The target was Peptidase E from Bacteroidota, and the binder was a nanobody.

Target sequence: MSGFILSLIFCSLMHPVHISSLNIEYNDSRKAFIVSFKMNKEDLESAVQFKYNKIVKILENEDNNEADKWVNSYILDNFALIINDKDKTRNKLKFVSKSTDNESLWFIYEYKFNGKLKSVVVKNRILQDLYMDQVNLLIFTYREIQNAFKLRYNENVAEIDLKKVS

Starting nanobody: EVQLVESGGGLVQPGGSLRLSCTASGMDVSTYPMGWYRQAPGNQRELAATIGVLGSTGYADSVKGRFTISRDKNTVYLQMNSLKPEDTAVYYCHLNKFGNVLDDREYWGQGTQVTVSS

Folding the sequences together gives this model.
């Protein structure tokens, strides 16, 4: 039995994984949620091109604000953080930093919030306009509470009820 | 403004096939995800198949391997093979106009009945 043939078959059966991750963690000293996206760079370039008819290239050591501006627009069109039944995402989600690795882009935002947290709704359909099998992982952390979600094309909303904690 | 018109439903014996079609009018829909949902009596509407703008497809586990979604410009097709009685439902064409995540416009057809019975 040729192991070389089996290796080629396994390589051809490995599908690209369409996964993003989103970490939302409350920082008590800053009175803010830190909102961290990890997304595939090439997929984001394709999504920007498709949605806005703009060709962009995300570069690691680049201060190219054009690509980052379009990625930010794309995120804001496909993500919402609804705190206590109020959506202030566009007004309160403030860009902090970007970093990259070989295949991924990290976009980090801050969302200032000081008060009693009663409910959180997260909508995230990033890249689900391109890939019907895109899974957007979410980890939400508020003090001792941590929830994890897998957001899919037809189930891209996470609801977190915090009333019983207080 | 957008109208989705389904056709191709009907009565078929178990193991049979049907092809549904959905034609969109009122705008160019080639740049939006489209799909088919179904609703059996007493159940919630559920996703059966969807097709993205770049040809990416998704299927419910219950229909995978038996149903095939395809698209030609403003028309979406659902080829349904090896039909089972549990496939009996009203099938709705669906379009998701991806815009602002909080102000999306979803469009639905009127539905077409598929009945699988001996």

The site spanned helices, strands and loops. With each chain numbered sequentially, it offered a largely hydrophobic patch (F50, L130, Y131, M132, Y153) and a more polar one (D77, N78, D87, K123, R125). The nanobody's CDR1 and CDR2 covered the first, while CDR3 lay mainly across the second. All structures and outcomes here were predicted computationally, and none was tested in the laboratory.

## Design 1: L54F

In the nanobody's CDR2, L54 rested against target L130. The L54F mutant was predicted to bind much worse. It could not be placed reliably on the target, perhaps because a rigid ring fits poorly where a more flexible chain can settle.

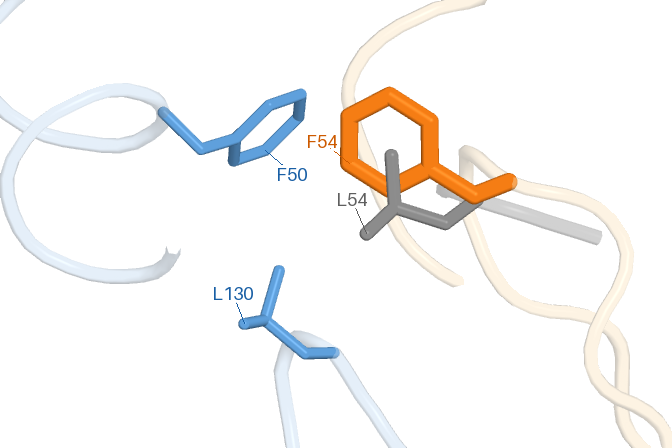
L54F overlaid on the parent's pose, with the old side chain gray, the new one orange, and target F50 and L130 blue. The close-ups each come from a single predicted structure, whose polar contacts are dashed; the text goes by what most predictions agree on, which may be fewer bonds.

## Design 2: L54F, F98L, L102V

Here L54F was joined by F98L and L102V in CDR3. F98 had touched target R125, Q128, D129 and Y153, and L102 had touched D87 and K123. The predicted loss was large, with no dependable binding mode. L54F alone could account for it.

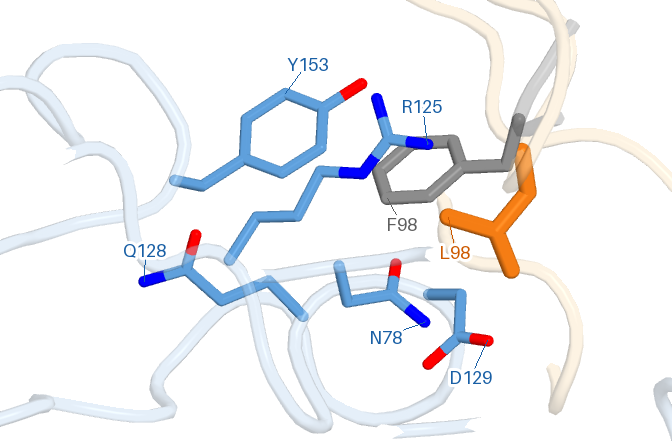
F98L overlaid on the parent's pose, near target R125, Q128, D129 and Y153.

## Design 3: S56M, G99N, N100Q

Nanobody S56 had contacted target Y131 and hydrogen-bonded to the M132 backbone. The G99 backbone had bonded to target R125, while N100 grazed D77, R90 and R125. Together, S56M, G99N and N100Q were predicted to destabilize the complex. The pose was uncertain; losing the serine hydroxyl may have contributed.

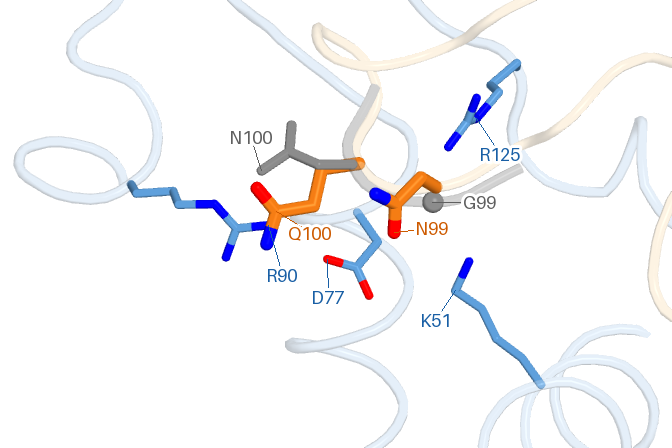
G99N and N100Q with target K51, D77, R90 and R125.

## Design 4: N100W

N100W alone replaced the asparagine that skirted target D77, R90 and R125. Predicted affinity fell sharply. No trustworthy contacts emerged, but an indole may be too bulky for this charged edge.

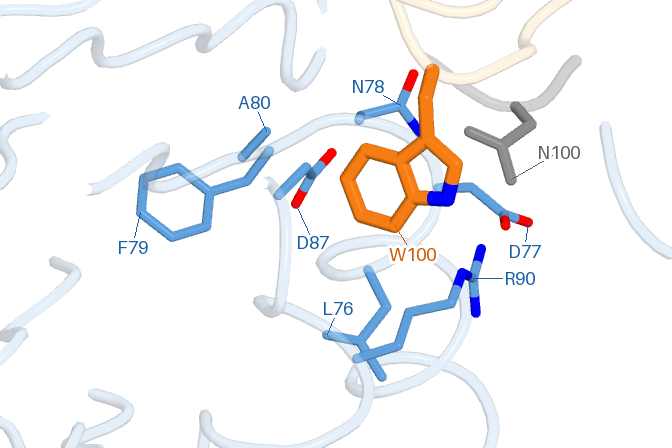
N100W with target D77, N78, D87 and R90.

## Design 5: P33Y

In CDR1, P33 sat against target D129, M132 and Y153. P33Y was predicted to be very damaging. The nanobody found no convincing orientation, possibly because tyrosine overfilled a space suited to compact proline.

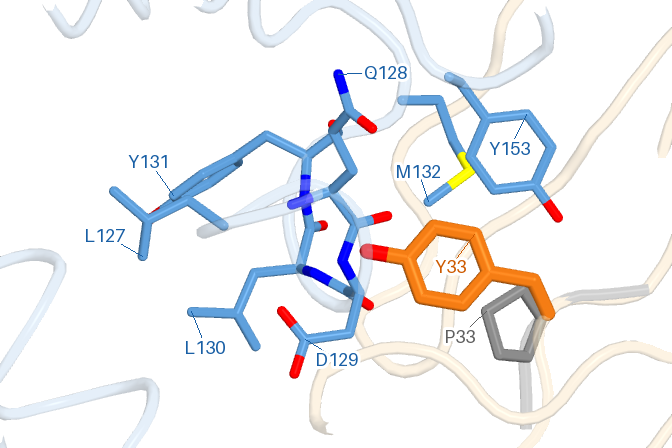
P33Y overlaid on the parent's pose, near target D129, M132 and Y153.

## Design 6: P33R, V101L, L102F

P33R changed the same proline, alongside V101L and L102F. V101 had shared a backbone hydrogen bond with target D77 and touched N78, K123 and R125, while L102 met D87 and K123. This design was predicted to bind worse. All three side chains grew, so crowding is plausible, but the unresolved pose singled out none.

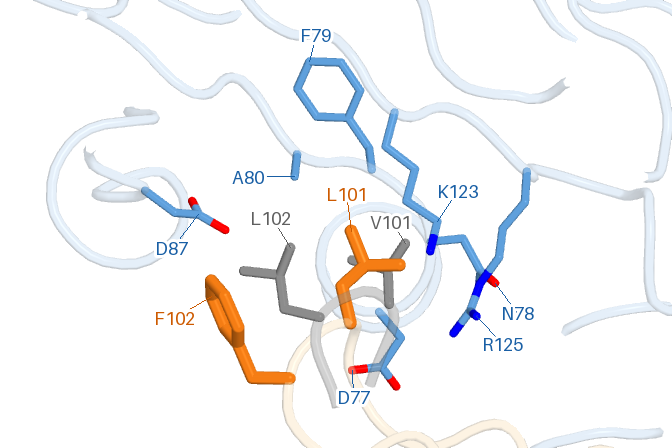
V101L and L102F with target D77, N78, D87, K123 and R125.

## Design 7: F98L

On its own, F98L removed the ring lying against target R125, Q128, D129 and Y153. The result was a predicted loss. Leucine's contacts could not be established, though a flat aromatic face probably suits the neighboring arginine better.

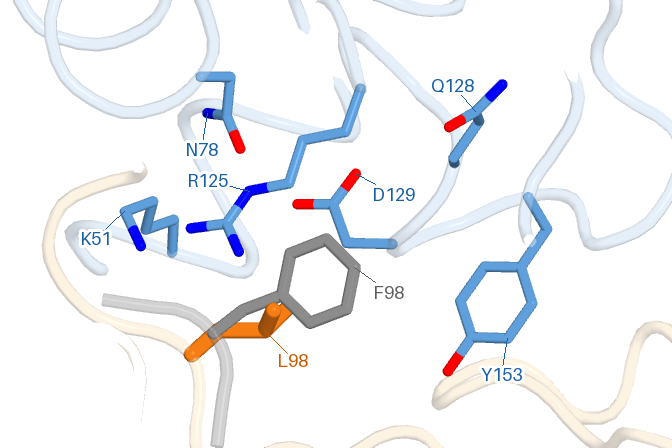
F98L with target N78, R125, Q128, D129 and Y153.

## Design 8: I51L, V53W, T57Y

I51L, V53W and T57Y all lay in CDR2, where V53 had leaned on target F50 and the other two had only brushed M132. They were predicted to destabilize the complex greatly. No reliable arrangement emerged; the two added aromatics may have crowded the loop.

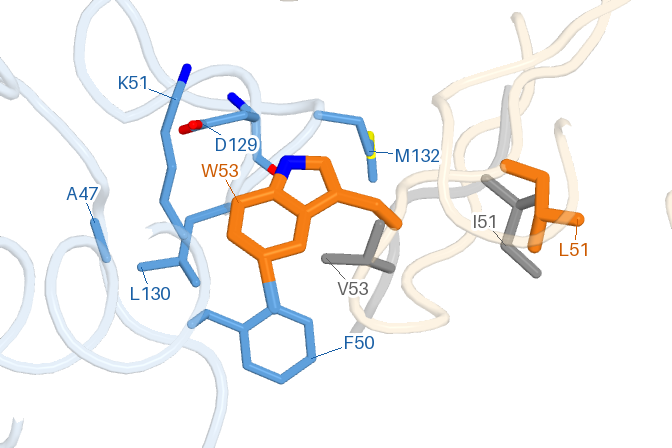
V53W and I51L with target F50, K51, L130 and M132.

## Design 9: G99K

With the starting nanobody still the parent sequence, G99K replaced the glycine whose backbone bonded to target R125. Predicted affinity rose sharply, and this became the parent sequence.

The backbone at position 99 now bonded to target K51. Nanobody N96 gained hydrogen bonds to target R125 and Y153, F98 exchanged its D129 and Y153 contacts for N78, and L102 eased away from D87. The lysine formed no salt bridge, so the benefit probably came from reseating CDR3.

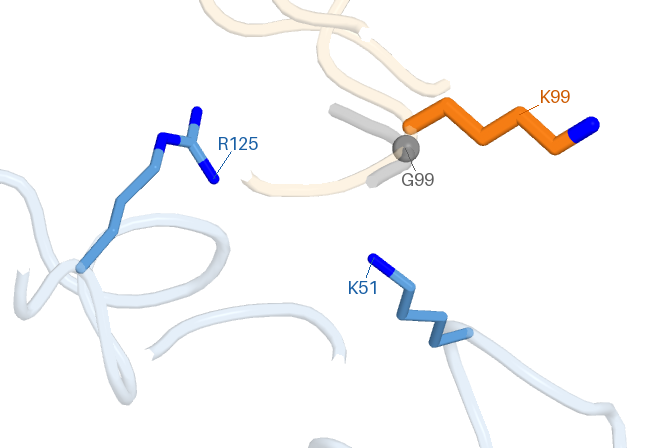
G99K with target K51 and R125.

## Design 10: G52F, V53Y, N100Y

Nanobody G52 had lightly touched target M132, V53 lay against F50, and N100 now rested on D77. Combining G52F, V53Y and N100Y gave a large predicted loss. The binding geometry was undetermined, though three new rings may have been more than the interface could accommodate.

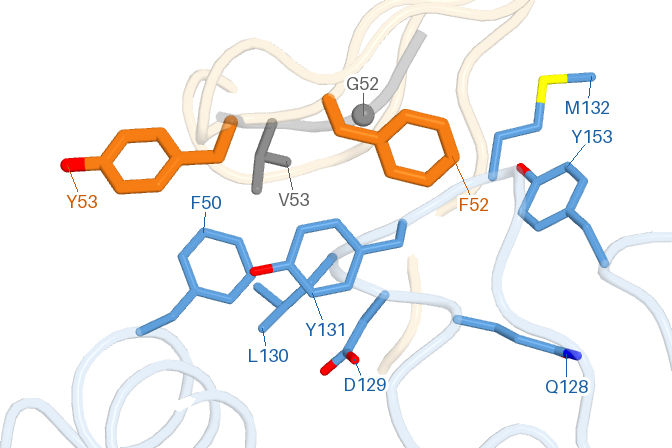
G52F and V53Y with target F50, L130, Y131 and M132.

## Design 11: L102Y

L102Y replaced a CDR3 leucine that by now scarcely reached target D87. It was predicted to be advantageous and joined G99K in the parent sequence. The tyrosine hydrogen-bonded to D87 and lay against both D87 and R90. Its reach and hydroxyl likely suited this charged corner better than a purely hydrocarbon side chain.

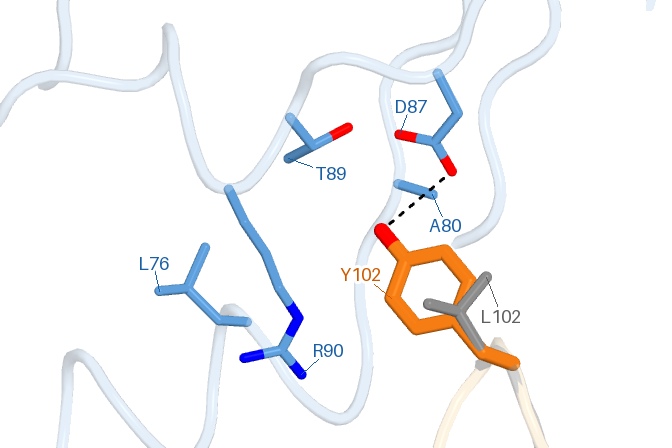
L102Y with target L76, D87, T89 and R90.

## Design 12: V53P, L54R, F98Y

Nanobody V53 and L54 both now contacted target F50, and F98 contacted N78 and R125. With V53P, L54R and F98Y, the nanobody was predicted to bind much better, and all three entered the parent sequence.

P53 stayed on target F50, and R54 touched F50 and L130, presumably through its flexible stem. Y98 lay against target R125 and D129 and hydrogen-bonded to N78 and the D77 backbone. Nanobody D104 also recovered a salt bridge to R125 seen in the starting complex. The new hydroxyl is an appealing explanation, but no mutation here was tested alone.

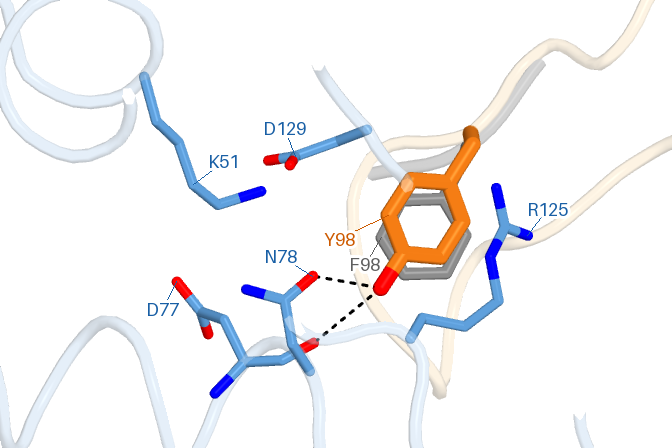
F98Y with target D77, N78, R125 and D129.

## Design 13: Y98D

Y98D put a short acid in place of the tyrosine bonded to target D77 and N78. Predicted affinity fell. Those bonds disappeared, and the backbones of nanobody D98 and N100 bonded to target R125, which lost its links to N96 and D104. Aspartate probably lacked the reach and flat surface needed here, and its charge may be unwelcome near target D77 and D129.

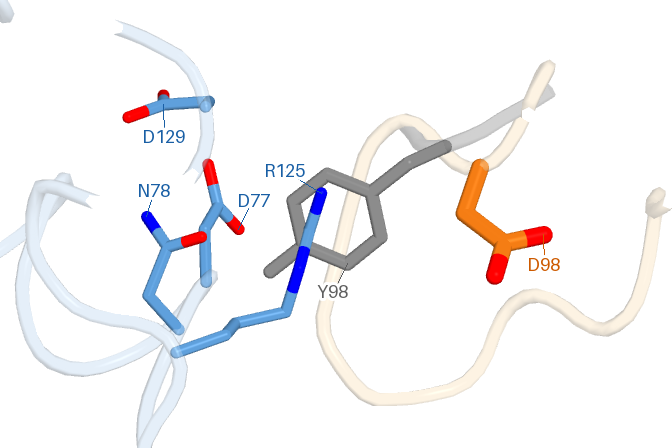
Y98D with target D77, N78, R125 and D129.

## Design 14: Y102L

Y102L restored the original leucine where tyrosine hydrogen-bonded to target D87. The reversion was predicted to be damaging. Leucine still touched D87 but could not bond to it. Despite some new packing elsewhere, the bonds from nanobody N96 to R125 and from Y98 to D77 were also lost, suggesting that Y102 helped hold the wider loop in place.

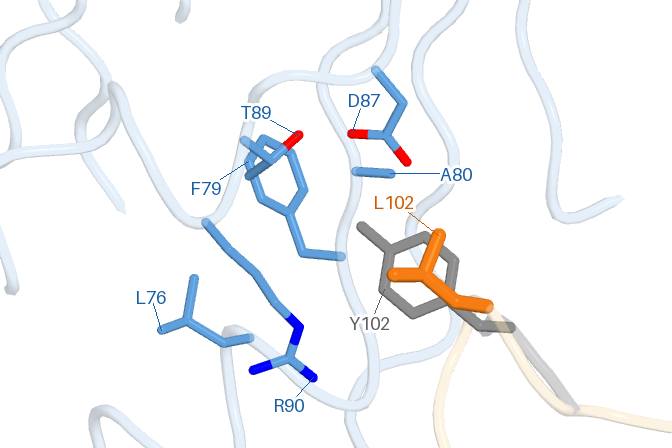
Y102L with target A80, D87, T89 and R90.

## Design 15: N96F

In CDR3, N96 hydrogen-bonded to target R125 and Y153. N96F was predicted to destabilize the complex. Phenylalanine kept contact with Y153 but made neither bond, and nanobody Y98 lost its bonds to D77 and N78 while gaining contact with Q128 and Y153. The added packing apparently could not replace the polar network.

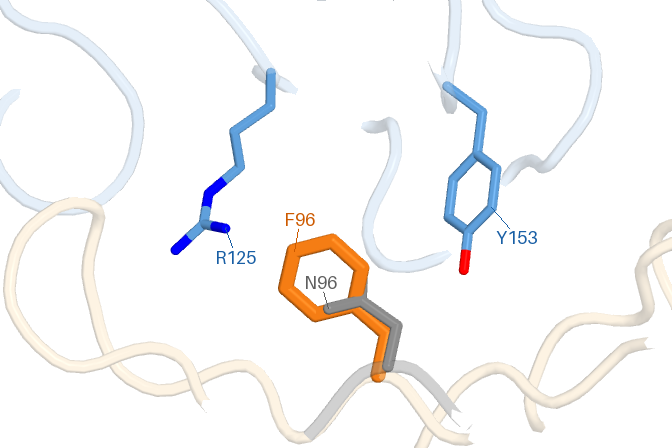
N96F with target R125 and Y153.

## What the target wants

Design 12 was the best overall. It carried V53P, L54R, F98Y, G99K and L102Y, had a confidently modelled interface, and was predicted to bind much better than the starting nanobody.

Final nanobody: EVQLVESGGGLVQPGGSLRLSCTASGMDVSTYPMGWYRQAPGNQRELAATIGPRGSTGYADSVKGRFTISRDKNTVYLQMNSLKPEDTAVYYCHLNKYKNVYDDREYWGQGTQVTVSS

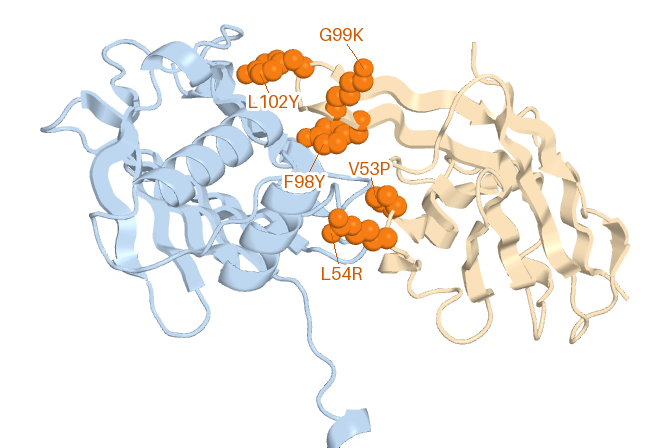
The final complex, with the target pale blue, the nanobody pale orange and the mutated side chains as orange spheres.

On the polar patch, the predictions favored a CDR3 that combined packing with hydrogen bonds: asparagine at 96 for target R125 and Y153, tyrosine at 98 for D77 and N78, and tyrosine at 102 for D87. They preferred lysine to glycine at 99, apparently for its effect on the loop's position. Nanobody V101 supplied a backbone bond to D77, and D104 an acidic partner for R125.

On the hydrophobic patch, the favored design kept compact P33 and T50 against target M132 and Y153, with the S56 hydroxyl on the M132 backbone and framework L47 on nearby N154. P53 and R54 covered target F50, although their separate contributions remained unknown.

The predictions argued against aromatic bulk at nanobody positions 33, 54 and 100, and less certainly at 52, 53 and 57, where it was tried only in combination. They also disfavored giving up the ring at 98 or the hydrogen-bonding groups at 96 and 102.